Designing a minibinder against a Pseudomonas AMP-binding enzyme

The target is an AMP-binding enzyme from Pseudomonas, possibly just one domain of it.

Target sequence: GRADQQVKLRGFRIELGEIEARLGECPGVRDAAVIVREDAPGDKRLVAYFTGQVPIIGELHERLQGVLPDYMLPSAYVRLDALPLTANGKLDRRALPQPGSEALVSRAFEAPQGEI

Starting binder: SEEMRAKIEDIHERFAEAAKLFEKARKEGDLEKMEEAIEMMEDAINEMKEIGAKPYYYMNEVEVLKFARQLLEEAQ

Nothing here has been measured: every structure and every effect on binding is a computed prediction.

The first trial makes the swap F67L in the starting binder, our initial template, and predicted affinity stays about the same. In helix 3 of the binder, F67 lies against target residues Q98, S101, L104 and V105. The smaller leucine keeps only S101 and L104, which suggests that a hydrophobic side chain reaching these is enough. The template keeps F67.

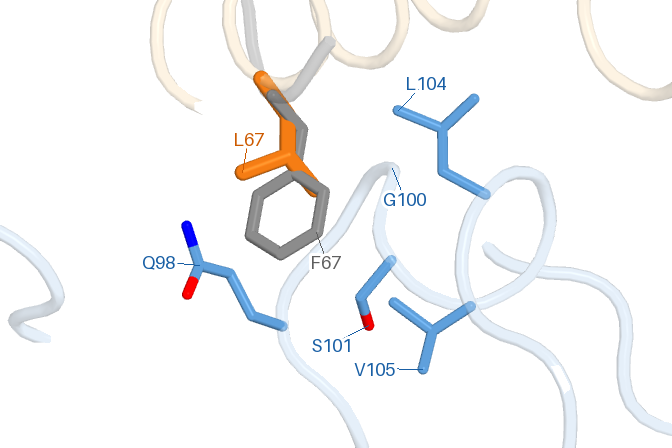
F67L beside target Q98, G100, S101, L104 and V105, with the old side chain in gray, the new one in orange and target residues in blue. Dashes in these pictures mark polar contacts in a single prediction; only those that persist from model to model count as bonds in the text.

Trial 2 tests E63K, also in helix 3, and computed binding goes down. The binder's E63 forms a salt bridge with target R45 and rests against P99. Lysine keeps P99, reaches A76 and hydrogen bonds to the backbone of S75, but these gains apparently cannot repay the loss of a charge complementary to R45.

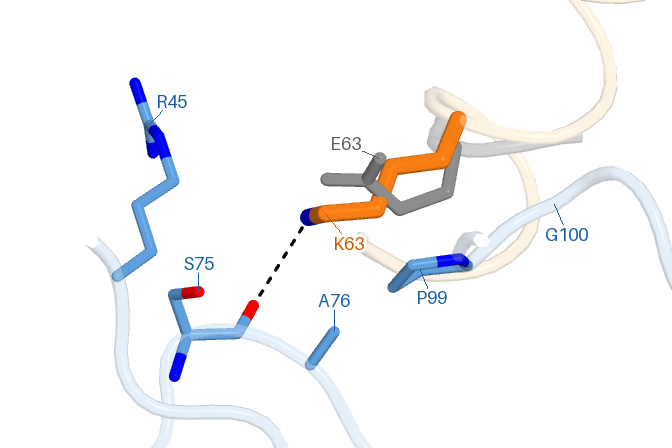
E63K with target R45, S75, A76, P99 and G100.

With F22L/M41Y in trial 3, the modelled interface deteriorates sharply. In helix 1, leucine still meets target L104 as F22 did. In helix 2, M41 only grazes L104, and tyrosine makes no lasting contact. Elsewhere, binder N60 settles against target Y77, but E23 loses L104 and its hydrogen bond to the S106 backbone, and Y56 loses Q65. Altered packing may shift the helices, though neither swap can be blamed individually.

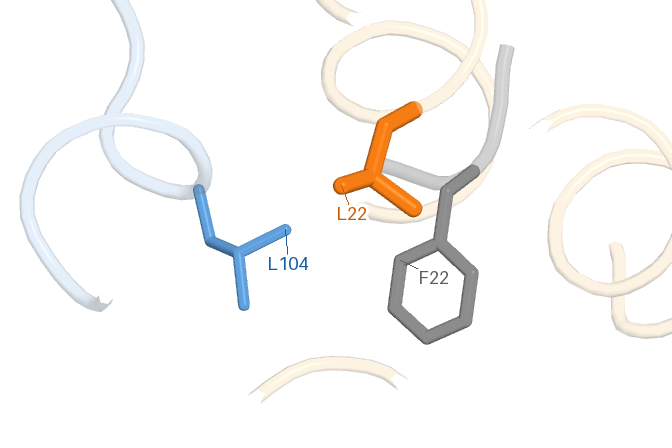
F22L next to target L104.

Trial 4, N60Q/F67R, is expected to reduce affinity greatly. In the template, N60 touches target I57 and hydrogen bonds to the backbone of Y77, while F67 covers the patch around L104. The variant cannot be placed reliably, so its contacts are unknown. Putting a charge against a largely nonpolar patch is a plausible cause, but the longer amide at 60 could also contribute.

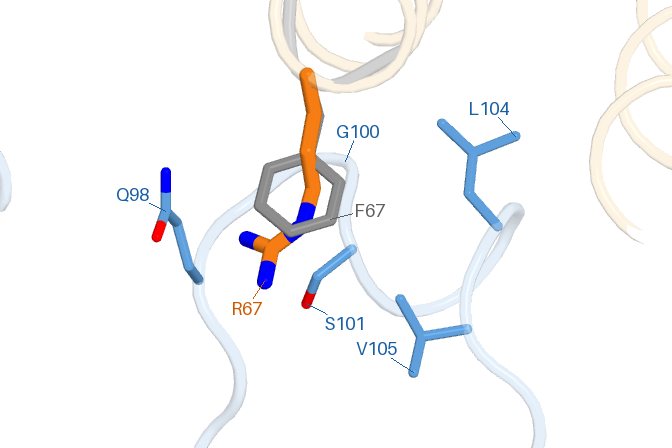
F67R, laid onto the earlier design's pose, with target Q98, G100, S101, L104 and V105.

Trial 5 pairs R5K/F22Q in helix 1, and computed binding falls steeply. R5 normally lies along target I56 and forms a salt bridge with E59, and F22 leans on L104. Again, no dependable binding position emerges. Lysine preserves the charge, whereas glutamine replaces a nonpolar ring with a polar group, so F22Q seems the harsher change, but the pair cannot settle this.

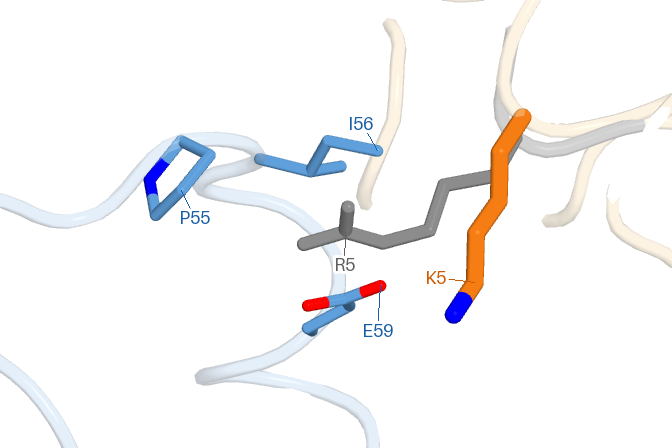
R5K, laid onto the earlier design's pose, with target P55, I56 and E59.

V64T, in trial 6, leaves predicted affinity essentially unchanged. The binder's V64, in helix 3, touches target G100, A103 and L104. Threonine has a similar shape, with a hydroxyl in place of a methyl. It keeps L104 and trades the other packing for a hydrogen bond to the G100 backbone, apparently an even exchange. The starting binder remains the template.

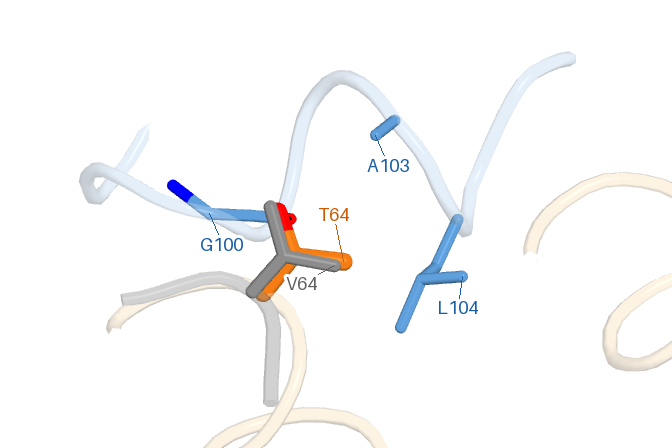
V64T with target G100, A103 and L104.

Trial 7 combines E9L/V64T, and the modelled interface improves. In helix 1, E9 touches only target I56, while leucine covers both P55 and I56, a nonpolar surface better suited to it than to a carboxylate. T64 retains L104, this time without the hydrogen bond. Since V64T alone was neutral, E9L probably supplies the gain. Both swaps enter the template.

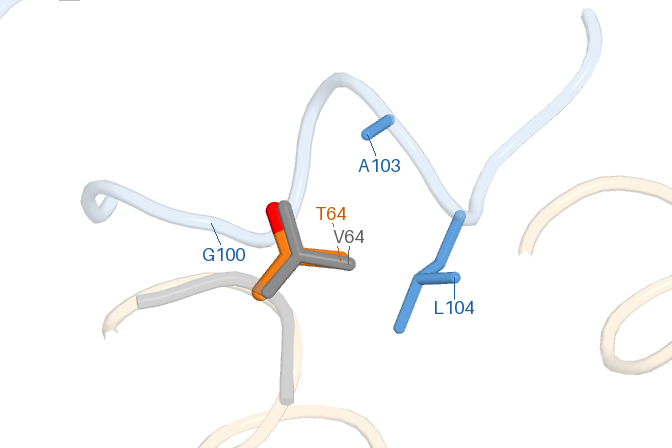
V64T with target G100, A103 and L104.

In trial 8, I8H is expected to reduce affinity. The binder's I8 sits beside L9 and presses on the same target residue, I56, which histidine hardly reaches. A flat, polar ring seems a poor substitute for an aliphatic side chain in this hydrophobic cluster, and I8 stays.

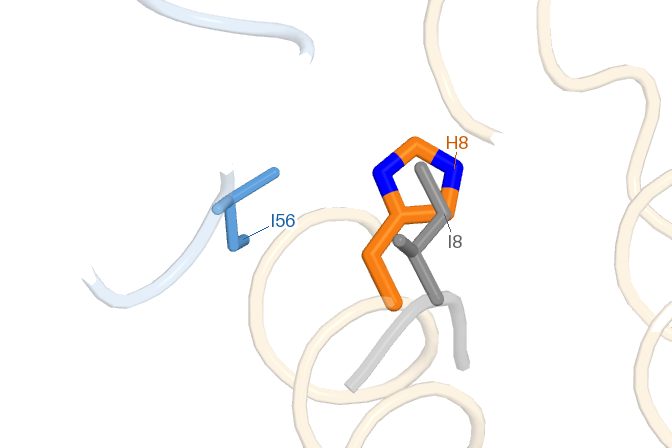
I8H next to target I56.

Computed binding goes down with R5M/E23D in trial 9. Methionine keeps R5's contact with target I56 but cannot form the salt bridge to E59. Farther along helix 1, E23 lies against target L104, V105 and S106 and hydrogen bonds to S106, including its backbone; the shorter aspartate keeps only L104. Binder I8 also slips off I56. Either swap could account for the decline.

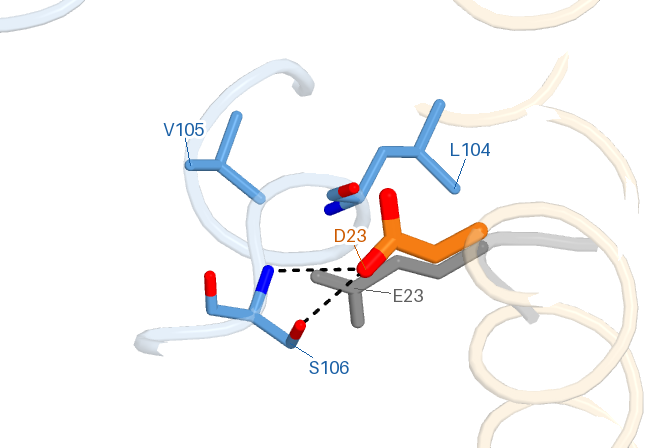
E23D with target L104, V105 and S106.

Trial 10 introduces Y57R in helix 3, and the modelled interface deteriorates severely. The binder's Y57 spreads over target I56, G58 and E59 and hydrogen bonds to E62. Arginine forms salt bridges with both E59 and E62, but the ring's packing is gone, and binder N60 loses target I57. Exposed charge pairs compete with water and appear to be worth less here than the close fit of tyrosine.

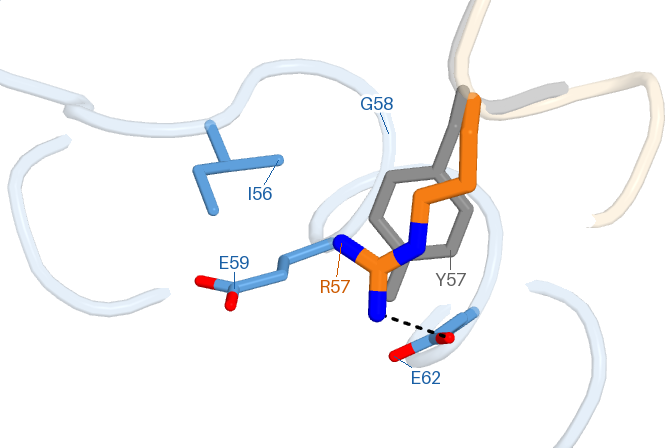
Y57R with target I56, G58, E59 and E62.

For E23D/K27S, trial 11, computed binding holds roughly steady. D23 gives up the hydrogen bonds to target S106 and only brushes L104, V105 and S106. K27, a turn along helix 1, has marginal contact with S106 and E110, and serine has none that persists. This edge of the interface looks tolerant, which points toward R5M as the costly swap in trial 9, although neither trial isolates it. The template is unchanged.

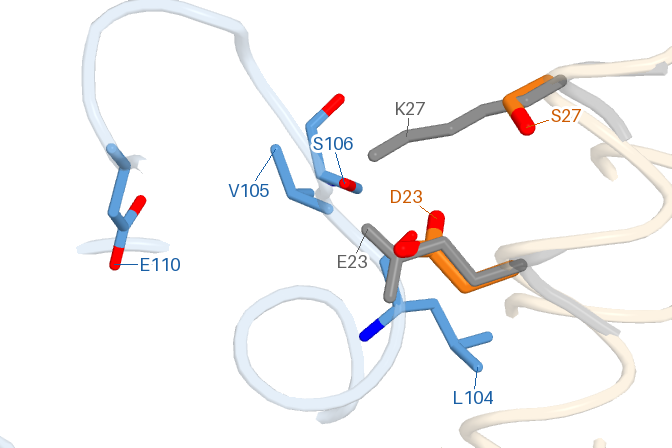
E23D/K27S with target L104, V105, S106 and E110.

Trial 12 is L9A, which is expected to reduce affinity. Alanine is too short to reach target P55 and I56, and the binder also loses the contacts of I8 with I56 and N60 with I57. Together with trial 7, this suggests that position 9 needs nonpolar bulk, and that merely lacking a charge is not enough.

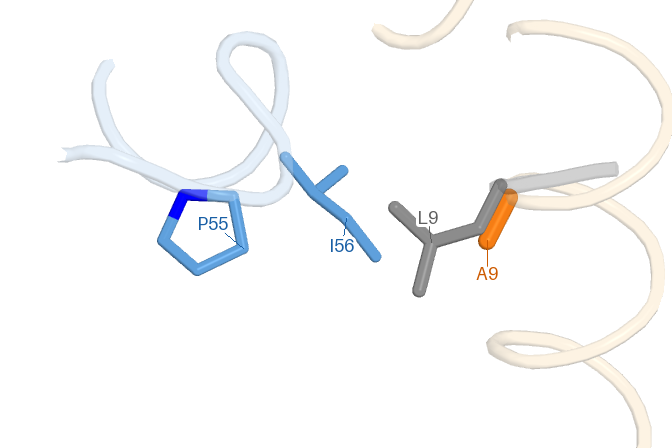
L9A with target P55 and I56.

Trial 13, R5F/T64Y, brings a large drop in computed binding. The variant has no trustworthy placement on the target, so we can only reason from the template. Phenylalanine cannot replace R5's salt bridge to target E59, and tyrosine may be too large for the space T64 occupies beside target L104. Their separate effects are unknown.

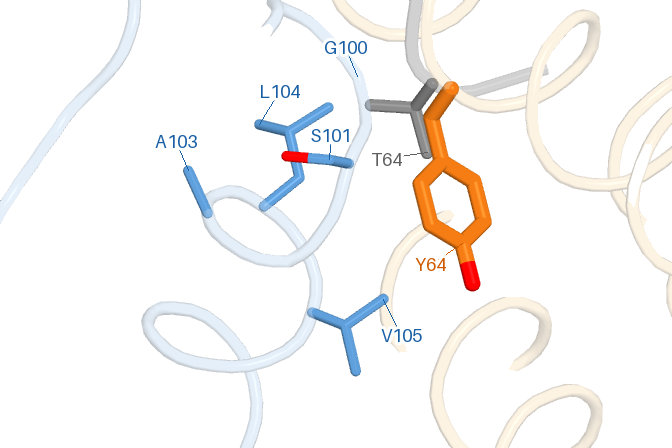
T64Y with target G100, S101, A103, L104 and V105.

A44L, the swap in trial 14, is expected to enhance affinity. Position 44 lies in helix 2 of the binder, and neither alanine nor leucine makes steady contact with the target, so contacts do not explain the gain. Leucine might fill out the binder's core and steady the helices that do bind. L44 joins the template.

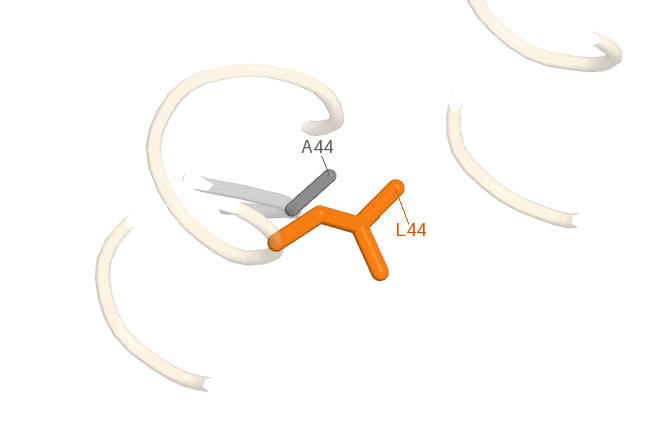
A44L, with no target residue close enough to be drawn.

Trial 15 makes N60F, and the modelled interface neither improves nor deteriorates appreciably. Phenylalanine keeps N60's contact with target I57 and adds E102 and A103, but cannot hydrogen bond to the backbone of Y77. The extra packing may simply offset the lost bond. The template retains N60.

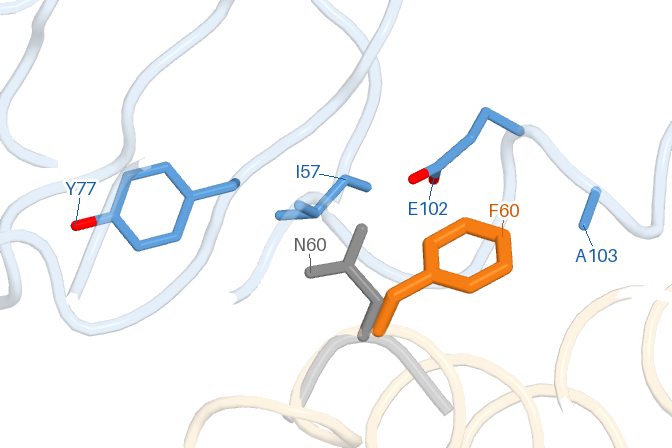
N60F with target I57, Y77, E102 and A103.

With E63V in trial 16, computed binding goes down a long way. Valine still touches target P99, but the salt bridge to R45 disappears, and binder N60 loses target I57. Both a positive and a nonpolar replacement have now fared worse than glutamate, so the pairing with R45 is probably what matters at this position.

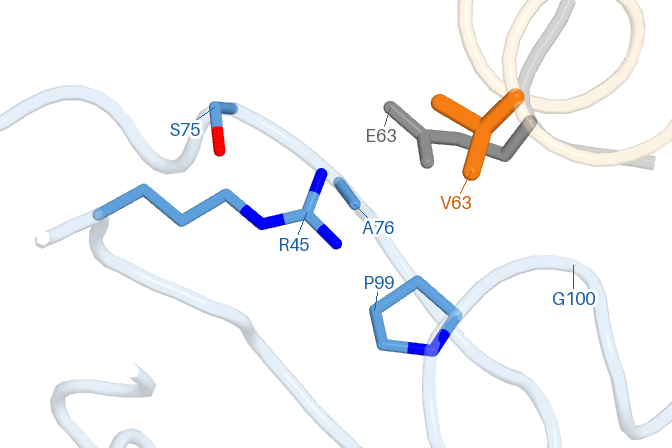
E63V with target R45, S75, A76, P99 and G100.

In trial 17, Y57A makes the modelled interface deteriorate. Alanine just skims target G58, giving up tyrosine's packing across I56, G58 and E59 and its hydrogen bond to E62. The penalty is smaller than for arginine, perhaps because alanine only leaves a gap, whereas a long charged side chain may also disturb its neighbours.

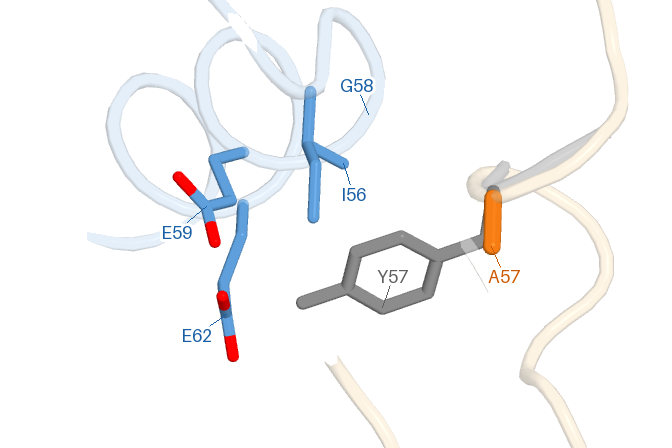
Y57A with target I56, G58, E59 and E62.

Trial 18 tests N60P, and computed binding goes up. Proline keeps the contact with target I57 and loses the hydrogen bond to the Y77 backbone, so its contacts offer no clear explanation. Proline usually disrupts the middle of a helix but is better tolerated near the start, and here it may stiffen the early part of helix 3 while offering I57 a compact nonpolar ring. P60 enters the template.

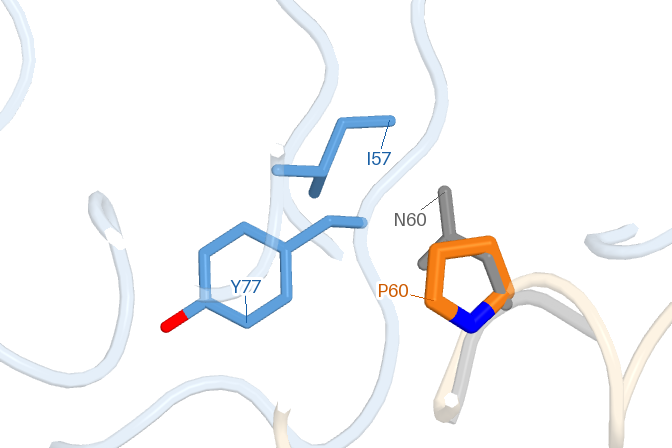
N60P with target I57 and Y77.

The best design overall carries E9L/A44L/N60P/V64T. Its interface is modelled with confidence, and its predicted binding is far better than that of the starting binder.

Final binder: SEEMRAKILDIHERFAEAAKLFEKARKEGDLEKMEEAIEMMEDLINEMKEIGAKPYYYMPEVETLKFARQLLEEAQ

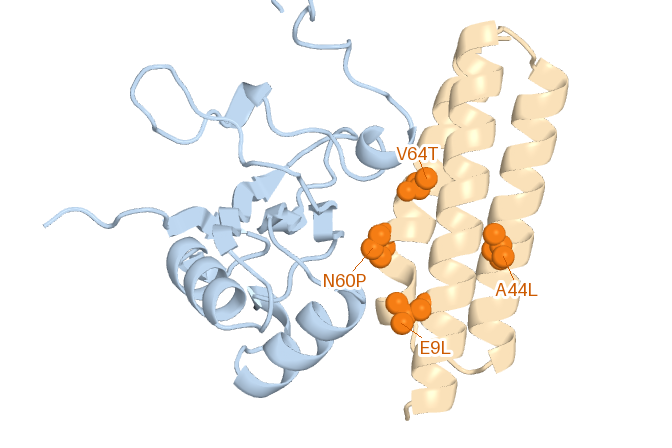
The whole final complex, with the target in pale blue, the binder in pale orange and the side chains that differ from the start as orange spheres.

The predictions favor a binder that covers two hydrophobic patches on this target. At target P55, I56 and I57, they favor sizeable aliphatic side chains at binder positions 8 and 9, proline at 60, and a tyrosine at 57 that both packs and hydrogen bonds to target E62. Around target L104, the binder presents F22, T64, F67 and L71; position 64 accepts valine or threonine, and 67 accepts phenylalanine or leucine. Binder Y56 and M59 extend the interface over target H61, E62, Q65, S75 and Y77, though neither they nor L71 were varied. Away from the target, leucine is preferred to alanine at binder position 44.

Among charges, the predictions favor glutamate at binder position 63, facing target R45, and, less certainly, arginine at 5, facing target E59. They argue against removing the acid at 63, shrinking 9 or 57, placing histidine at 8, or trading the ring at 57 for new salt bridges. Replacing F22, putting a charge at 67 and adding a large ring at 64 also look risky, although those swaps were tested only in pairs.